The target is a bacterial ChrR-like cupin domain-containing protein.

Target sequence: MGESKFERDSRRNAGLGDIYIDTSAEPWINFSPGIDFKLLRTSQETGAWSVLFKCAAGASFARHEHLAAGEYLMVSGKMEIRGGAERGGVTAKAGDYGFEANGAWHDDTKFLEETVLYFTNYGPIRFVDDDDNTVAVLDYKMLREVAAAGRKNLAHAA

Starting minibinder sequence: SRIKNKKLKRIVFLQIRGRVQAYLEENGIDEDLDMTEEEFDKLIEELGPNAPVEEVVDFLRRLR

Predicted starting complex, target first:
Amino acid sequence: MGESKFERDSRRNAGLGDIYIDTSAEPWINFSPGIDFKLLRTSQETGAWSVLFKCAAGASFARHEHLAAGEYLMVSGKMEIRGGAERGGVTAKAGDYGFEANGAWHDDTKFLEETVLYFTNYGPIRFVDDDDNTVAVLDYKMLREVAAAGRKNLAHAA
Amino acid sequence: SRIKNKKLKRIVFLQIRGRVQAYLEENGIDEDLDMTEEEFDKLIEELGPNAPVEEVVDFLRRLR
């Protein structure tokens, strides 16, 4: 009796790095005021990182430049970018997709209601001071560190 | 309530400072509450990083 197609395919797939996450079972970890996340995947090889963000109404990100492209899919809520659609930017809602180019600057991204979005970035984001000098780089390593610290803090509180 | 990651601390500082300025603008308040790093350190120690902006503004006023 030869190997079944199922057994052959299982052997071929072994070790390729597929992952599965029941995100409803994972805790939200606070990143910054009003911004929580779940870290879904990071890639050392590419520097990419994928998260779910949960953002409180009225939250916003500080001024930053993307050093790689990113993509988002809105799960729920409402987000304004560059002052919203009325000001030539974007007003995004559930089901909407967006692509954020490498080199894009964001200063006025804000959440009009509690918002959940999937976000993948293909590299780092740099946060800047008033003179646009880099003060912090958000990359896959920093997200791993923040996620690990957050899980440790939740375990202590239990 | 301490923030151990130095890069994250800088991001949180910028975010809170920006939120205070937006709050003042949204409410038509002409007041100089541009938060310093020293005031931020006291804020984090006393209230933590997630205090509502109204409490942050009250805190900064008390320090001045």

All the structures and binding outcomes here are computed, and none has been measured.

We begin with N to R at position 5, in a binder loop, where the asparagine hydrogen-bonds to the target's E145. The edit is predicted to be strongly deleterious. The variant cannot be placed reliably on the target, so we have no new contacts to read. Arginine looks like a natural partner for glutamate, but reach and geometry may matter more here than charge.

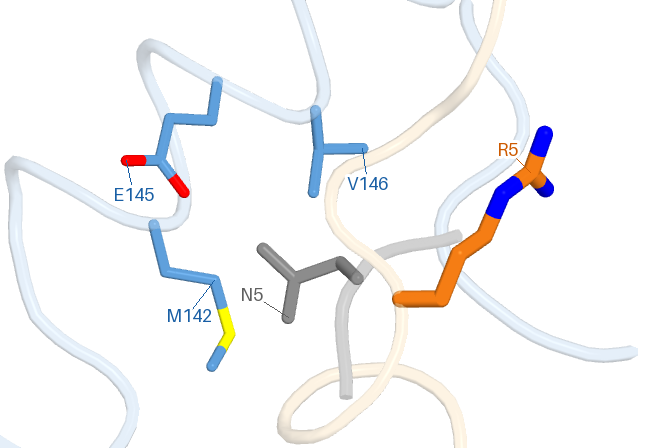
N to R at binder position 5 near target M142, E145 and V146, with the old side chain gray, the new one orange and target residues blue. Dashes in these pictures mark polar contacts in a single prediction; the text counts only contacts that most of the models share.

The starting design remains our parent, the best design so far, and we try L to Y at position 8. This leucine, in the first helix, lies against the target's F31, M142 and V146. Predicted affinity is higher, and the variant becomes the parent. Tyrosine keeps those contacts and adds a hydrogen bond to the F31 backbone, while nearby packing shifts toward the binder's I11 and Q15 and away from K7 and V12. The ring probably suits the hydrophobic patch while its hydroxyl finds a polar partner.

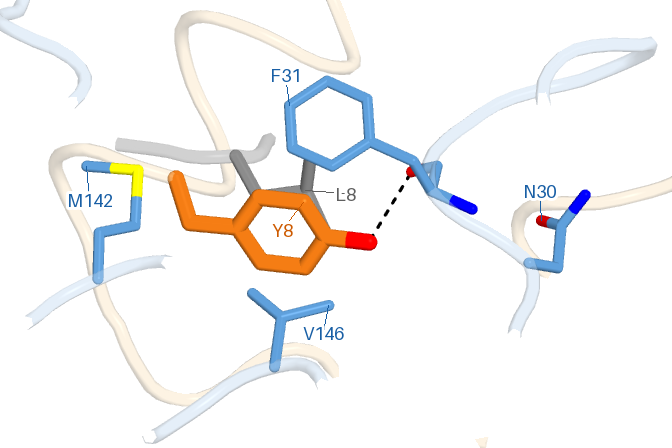
L to Y at binder position 8, with target N30, F31, M142 and V146.

Next comes R to F at position 10, where the arginine rests on target V135 and hydrogen-bonds to its backbone. This is computed to be unfavorable. Phenylalanine still meets V135 but makes no hydrogen bond, and the binder's L14 and N50 lose packing. A flexible, polar side chain may fit this spot better than a rigid ring.

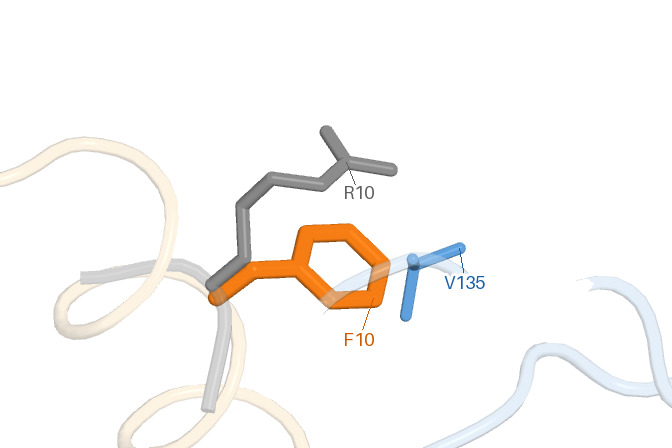
R to F at binder position 10, beside target V135.

Now we combine N to D at position 5, R to K at position 17 and R to S at position 19. In the parent, these respectively hydrogen-bond to target E145, form a salt bridge with target D130, and contact target G58, bonding to its backbone. The predicted effect is negative. Aspartate puts a negative charge beside E145, lysine only grazes D130, and serine just brushes target S60. Binder N50 also loses its hydrogen bond to target N30. Repulsion and lost polar contacts could both contribute.

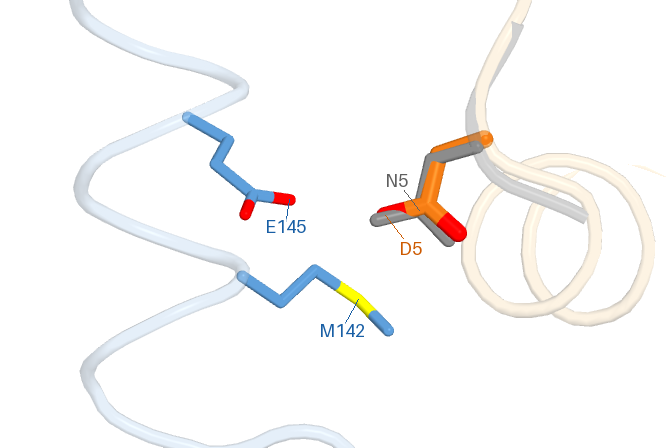
N to D at binder position 5, with target M142 and E145.

What about V to I at position 12, a helix residue that hardly reaches target F31? The edit is predicted to be neutral, so we keep valine. Isoleucine does settle against target S32, but the added contact apparently brings little.

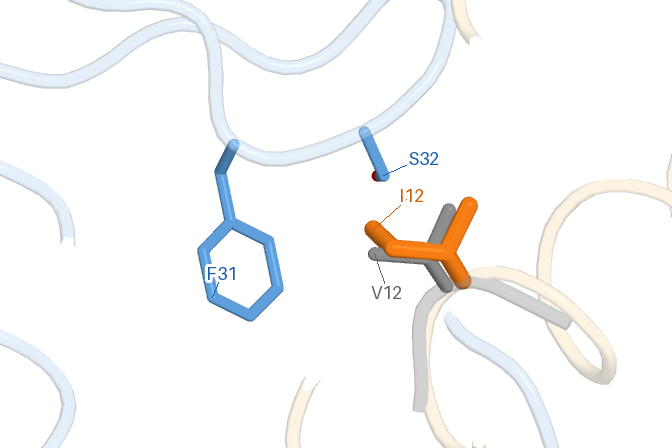
V to I at binder position 12, near target F31 and S32.

The next variant carries K to P at position 4, K to N at position 7 and R to M at position 19. Binder K4, in the loop, has no lasting contact, K7 skims target A136 and M142, and R19 bonds to the target's G58 backbone. The combination is predicted to be beneficial, and all three edits go into the parent. N7 now fits against target A136, V137 and M142 and hydrogen-bonds to the V137 backbone. M19 lies on target P33, while P4 has no steady partner. A short amide engaging a target strand is an appealing explanation, but we cannot separate it from the other edits.

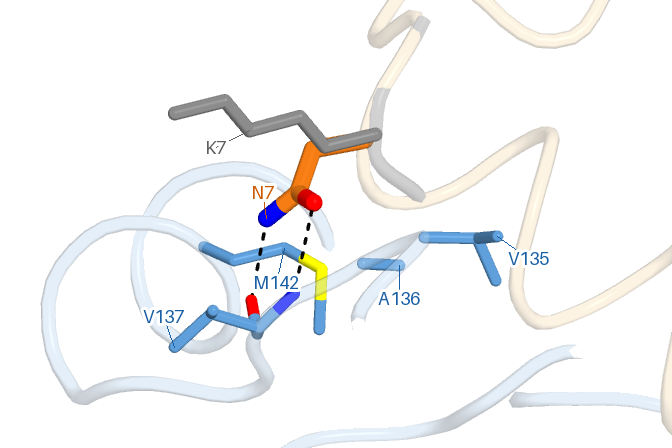
K to N at binder position 7, with target V135, A136, V137 and M142.

From there we try Y to V at position 8, R to N at position 17 and N to H at position 50. The tyrosine engages target F31, M142 and V146, the arginine pairs with D130, and the loop asparagine hydrogen-bonds to N30. Predicted affinity is much lower. Histidine preserves the N30 bond, but valine loses F31 and the salt bridge disappears. Those two losses are the likeliest causes.

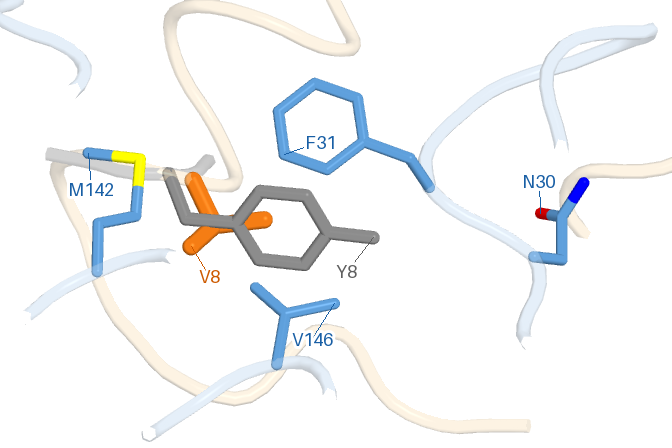
Y to V at binder position 8, with target N30, F31, M142 and V146.

Over in the third helix, we make D to A at position 58, which has no persistent contact with the target. Predicted affinity is essentially unchanged, and the parent stays. Alanine finds no partner either, as we would expect away from the interface.

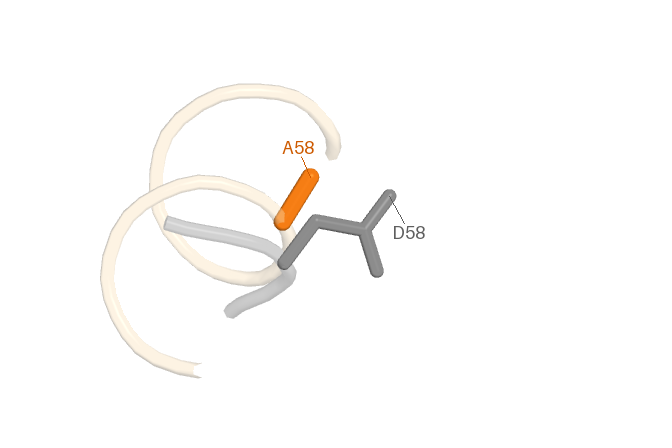
D to A at binder position 58, with no target residue close enough to draw.

Back in the first helix, we take R to V at position 10, Q to I at position 15 and R to V at position 17. The arginines engage the target's V135 backbone and D130. The glutamine lies against target S32 and F61, hydrogen-bonding to S32 and to the backbones of S60 and A62. The result is computed to be highly unfavorable, and no dependable binding arrangement emerges. None of the new side chains can hydrogen-bond, and their beta branching may also destabilize the helix.

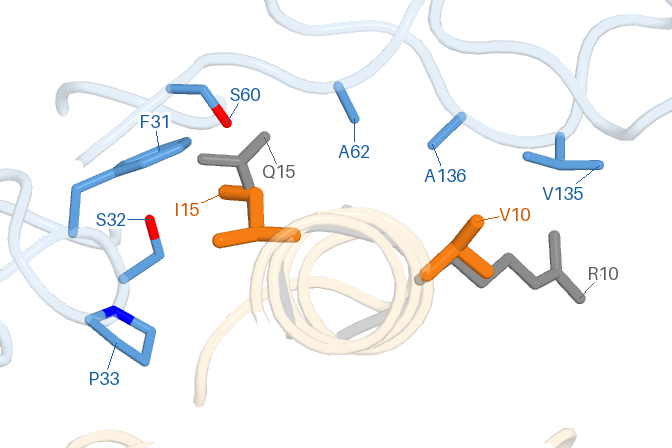
Q to I at binder position 15 and R to V at position 10, overlaid on the parent's pose near target S32, S60, A62 and V135.

Consider Y to R at position 8, I to V at position 11 and V to F at position 12. Binder Y8 covers target F31, M142 and V146, I11 nestles among target F31, F127, A136, L138 and M142, and V12 only grazes F31. The predicted effect is strongly negative. Arginine bonds to the target's N30 and F31 backbones but no longer packs against F31, and the smaller V11 retains only F31 and F127. F12 spreads over target F31, S32 and P33, which apparently cannot make up for the thinner hydrophobic center.

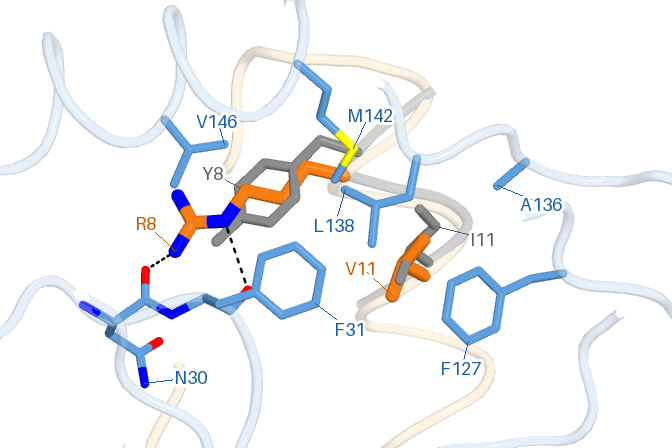
I to V at binder position 11 and Y to R at position 8, with target F31, F127, A136, L138 and M142.

Here is a single edit, Q to V at position 15, replacing the glutamine that hydrogen-bonds to target S32, S60 and A62. It is predicted to be strongly deleterious. Valine touches target S32 and P33 but makes none of those bonds. Because nothing else is edited, we can assign the loss to this position, which likely needs both the reach and the amide of glutamine.

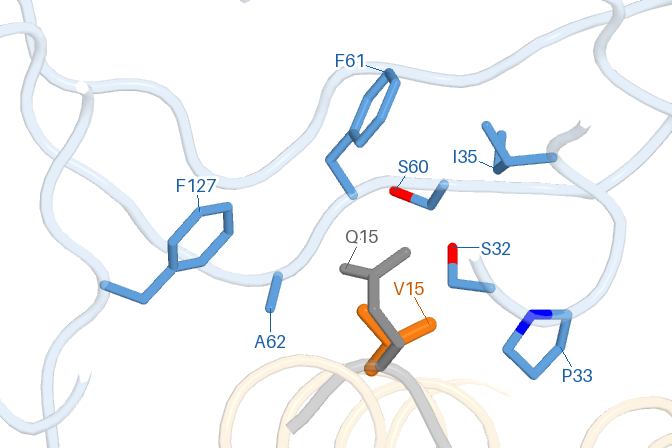
Q to V at binder position 15, with target S32, P33, S60, F61 and A62.

We move to N to K at position 5, L to F at position 14 and I to L at position 16. The original residues bond to target E145, lean on F127 and lean on P33, respectively. Predicted affinity is lower. Lysine has no stable partner, phenylalanine shifts to target D129 and V135, and leucine keeps P33. Binder R10 and Q15 also lose their hydrogen bonds to target V135 and S32. Positive charge again seems a poor substitute for asparagine at position 5, and the larger ring may disturb its neighbors.

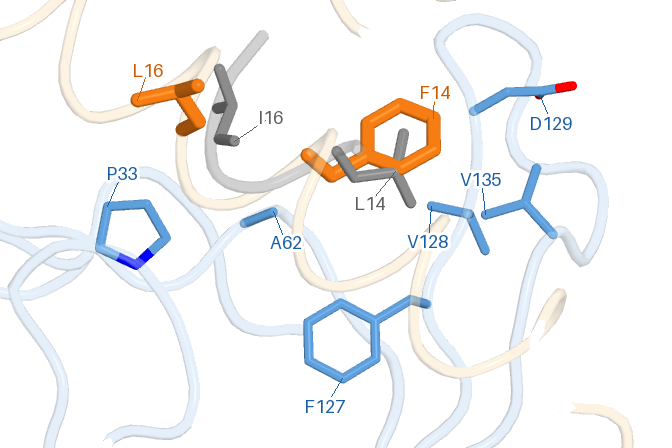
L to F at binder position 14 and I to L at position 16, with target P33, F127, D129 and V135.

Another variant joins Y to F at position 8, L to H at position 14 and Q to R at position 15. In the parent, these residues contact the target around F31, at F127, and around S32 and S60. Together the edits are computed to be very unfavorable. The modelled placement is too uncertain to give contacts. Removing the tyrosine hydroxyl may matter, though replacing the glutamine could be enough by itself.

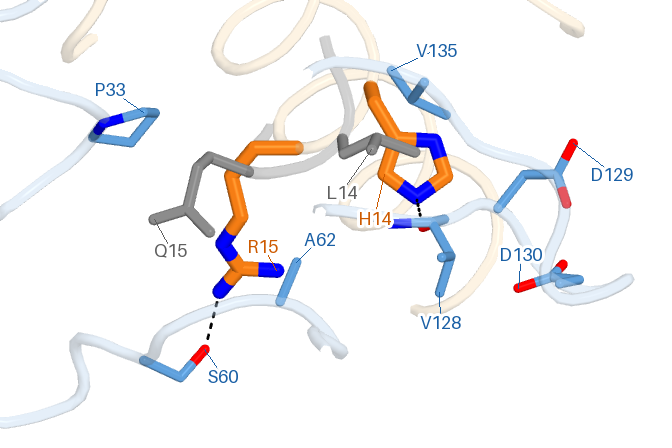
Q to R at binder position 15 and L to H at position 14, with target P33, S60, A62, D129 and V135.

At the same sites, facing the same target partners, we try Y to A at position 8, L to V at position 14 and Q to D at position 15. Predicted affinity is far lower, again without a reliable bound structure. All three side chains are shorter, so they plausibly fall short of their partners, and aspartate cannot donate hydrogen bonds as glutamine does.

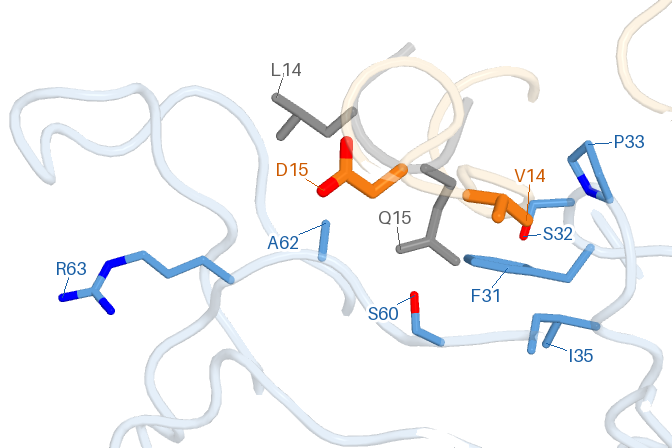
Q to D at binder position 15 and L to V at position 14, overlaid on the parent's pose near target F31, S32, S60 and A62.

Now take Y to A at position 8, L to F at position 14 and I to W at position 16, whose parent residues meet the target's F31 patch, F127 and P33. The predicted effect is negative and large. Alanine keeps only target M142, phenylalanine again moves to D129 and V135, and tryptophan stays on P33. With binder Q15 retained, the missing tyrosine is a leading suspect, although the two bulkier residues may share responsibility.

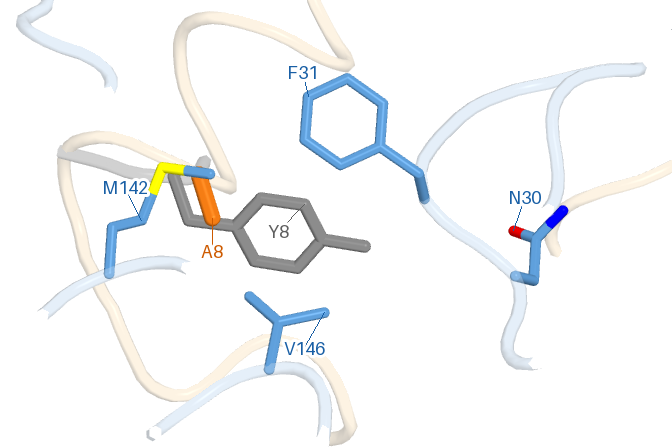
Y to A at binder position 8, with target N30, F31, M142 and V146.

In the second helix we try K to A at position 42, where the lysine has no regular target partner. This is predicted to be neutral and is not carried forward. Alanine makes no steady contact either, suggesting that this side chain has little part in binding.

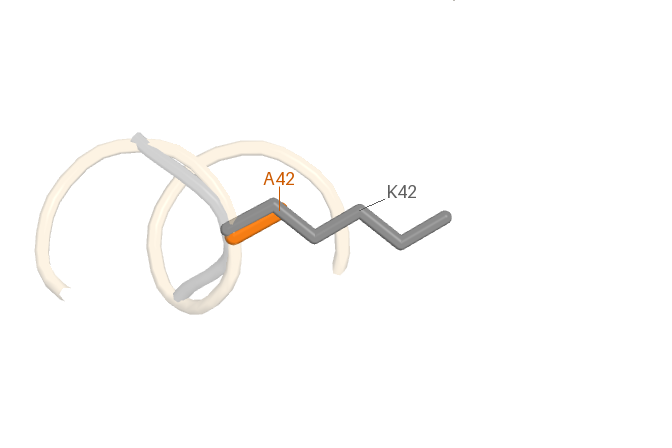
K to A at binder position 42, with no target residue near enough to show.

Next we group L to F at position 14, R to D at position 17 and N to D at position 50. Their target partners in the parent are F127, D130 and N30. The variant is computed to be strongly unfavorable. Binder F14 moves to target D129 and V135, and D17 loses the salt bridge. D50 keeps the N30 bond and adds one to the target's G34 backbone, but sits near the like charge of target D36. Adding acids near an already acidic surface probably costs more than the new bond returns.

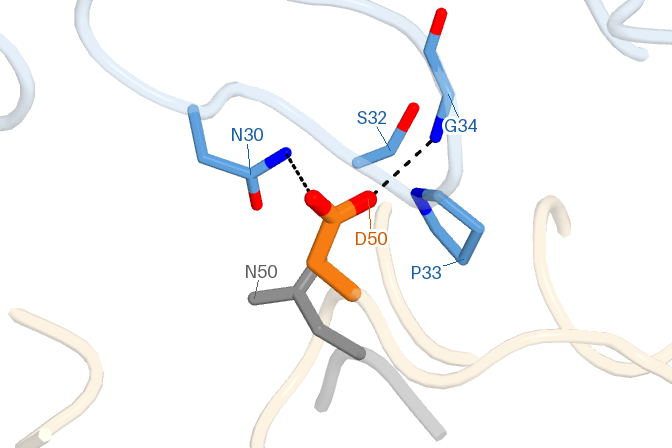
N to D at binder position 50, with target N30, S32, P33 and G34.

Then come I to L at position 11, V to A at position 12 and P to T at position 49. The isoleucine sits in the target's hydrophobic cluster, while the valine and the loop proline lightly brush target F31 and P33. Predicted affinity is lower. Leucine holds target F31, F127 and M142 but gives up A136 and L138, and binder N7 also loses A136. Alanine has no steady contact, and threonine makes only glancing ones. Isoleucine's shape may be what counts, though this variant does not isolate it.

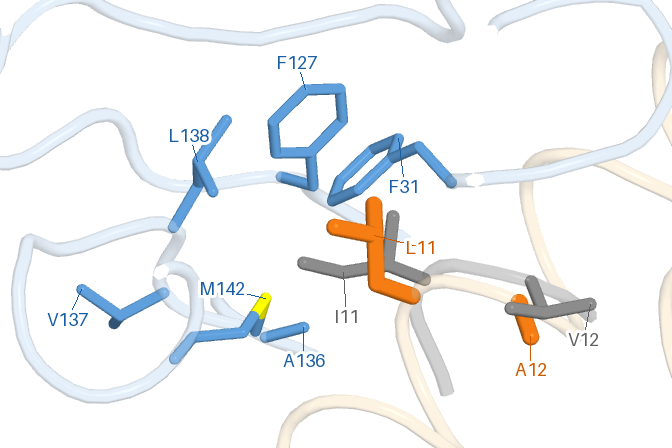
I to L at binder position 11 and V to A at position 12, with target F31, F127, A136, L138 and M142.

We turn to I to F at position 3, R to K at position 10 and Q to K at position 21. Binder I3, in the loop, and Q21, in the first helix, lack steady contacts, while R10 bonds to the target's V135 backbone. The predicted effect is positive, and all three edits are kept. F3 still has no stable partner, K10 merely skims target V135 and A136, and K21 just reaches D130. Elsewhere, binder P4 gains packing against target V146 and A149, and N5 against M142. The edited residues' contacts do not explain the gain, though a better-seated loop or extra positive charge near D130 might.

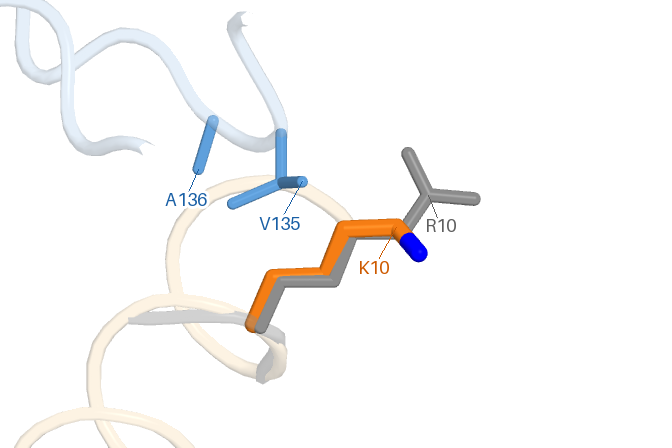
R to K at binder position 10, near target V135 and A136.

That variant is the best overall, with a confidently modelled interface and a predicted affinity much higher than the starting design's. It carries F3, P4, N7, Y8, K10, M19 and K21 as its edited residues.

Final sequence: SRFPNKNYKKIVFLQIRGMVKAYLEENGIDEDLDMTEEEFDKLIEELGPNAPVEEVVDFLRRLR

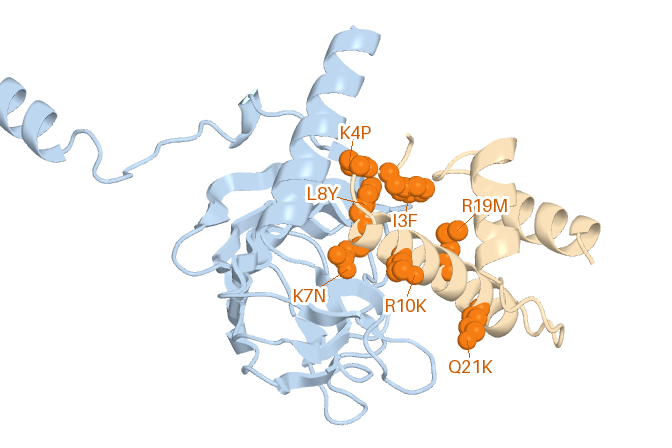
The final complex, with the target pale blue, the binder pale orange and side chains that differ from the start as orange spheres.

So what does this target want from a binder? The predictions favor a first helix with a hydrophobic center and well-placed polar groups around it. Tyrosine at position 8 covers target F31, M142 and V146 and bonds to the F31 backbone, while isoleucine at position 11 fills the neighboring cluster, flanked by leucine at position 14. Glutamine at position 15 supplies hydrogen bonds to target S32, S60 and A62. Around that center, the favored design has asparagines at positions 5 and 7 for target E145 and the V137 backbone, and arginine at position 17 for D130, although the evidence for positions 7, 11, 14 and 17 comes only from combined edits.

The predictions argue against shrinking positions 8 or 11, replacing the glutamine at 15, putting a charge at 5, adding rings at 10 or 14, or bringing acids near the target's E145, D130 or D36. They favor keeping close hydrophobic packing together with neutral side chains that can hydrogen-bond to the target's backbone.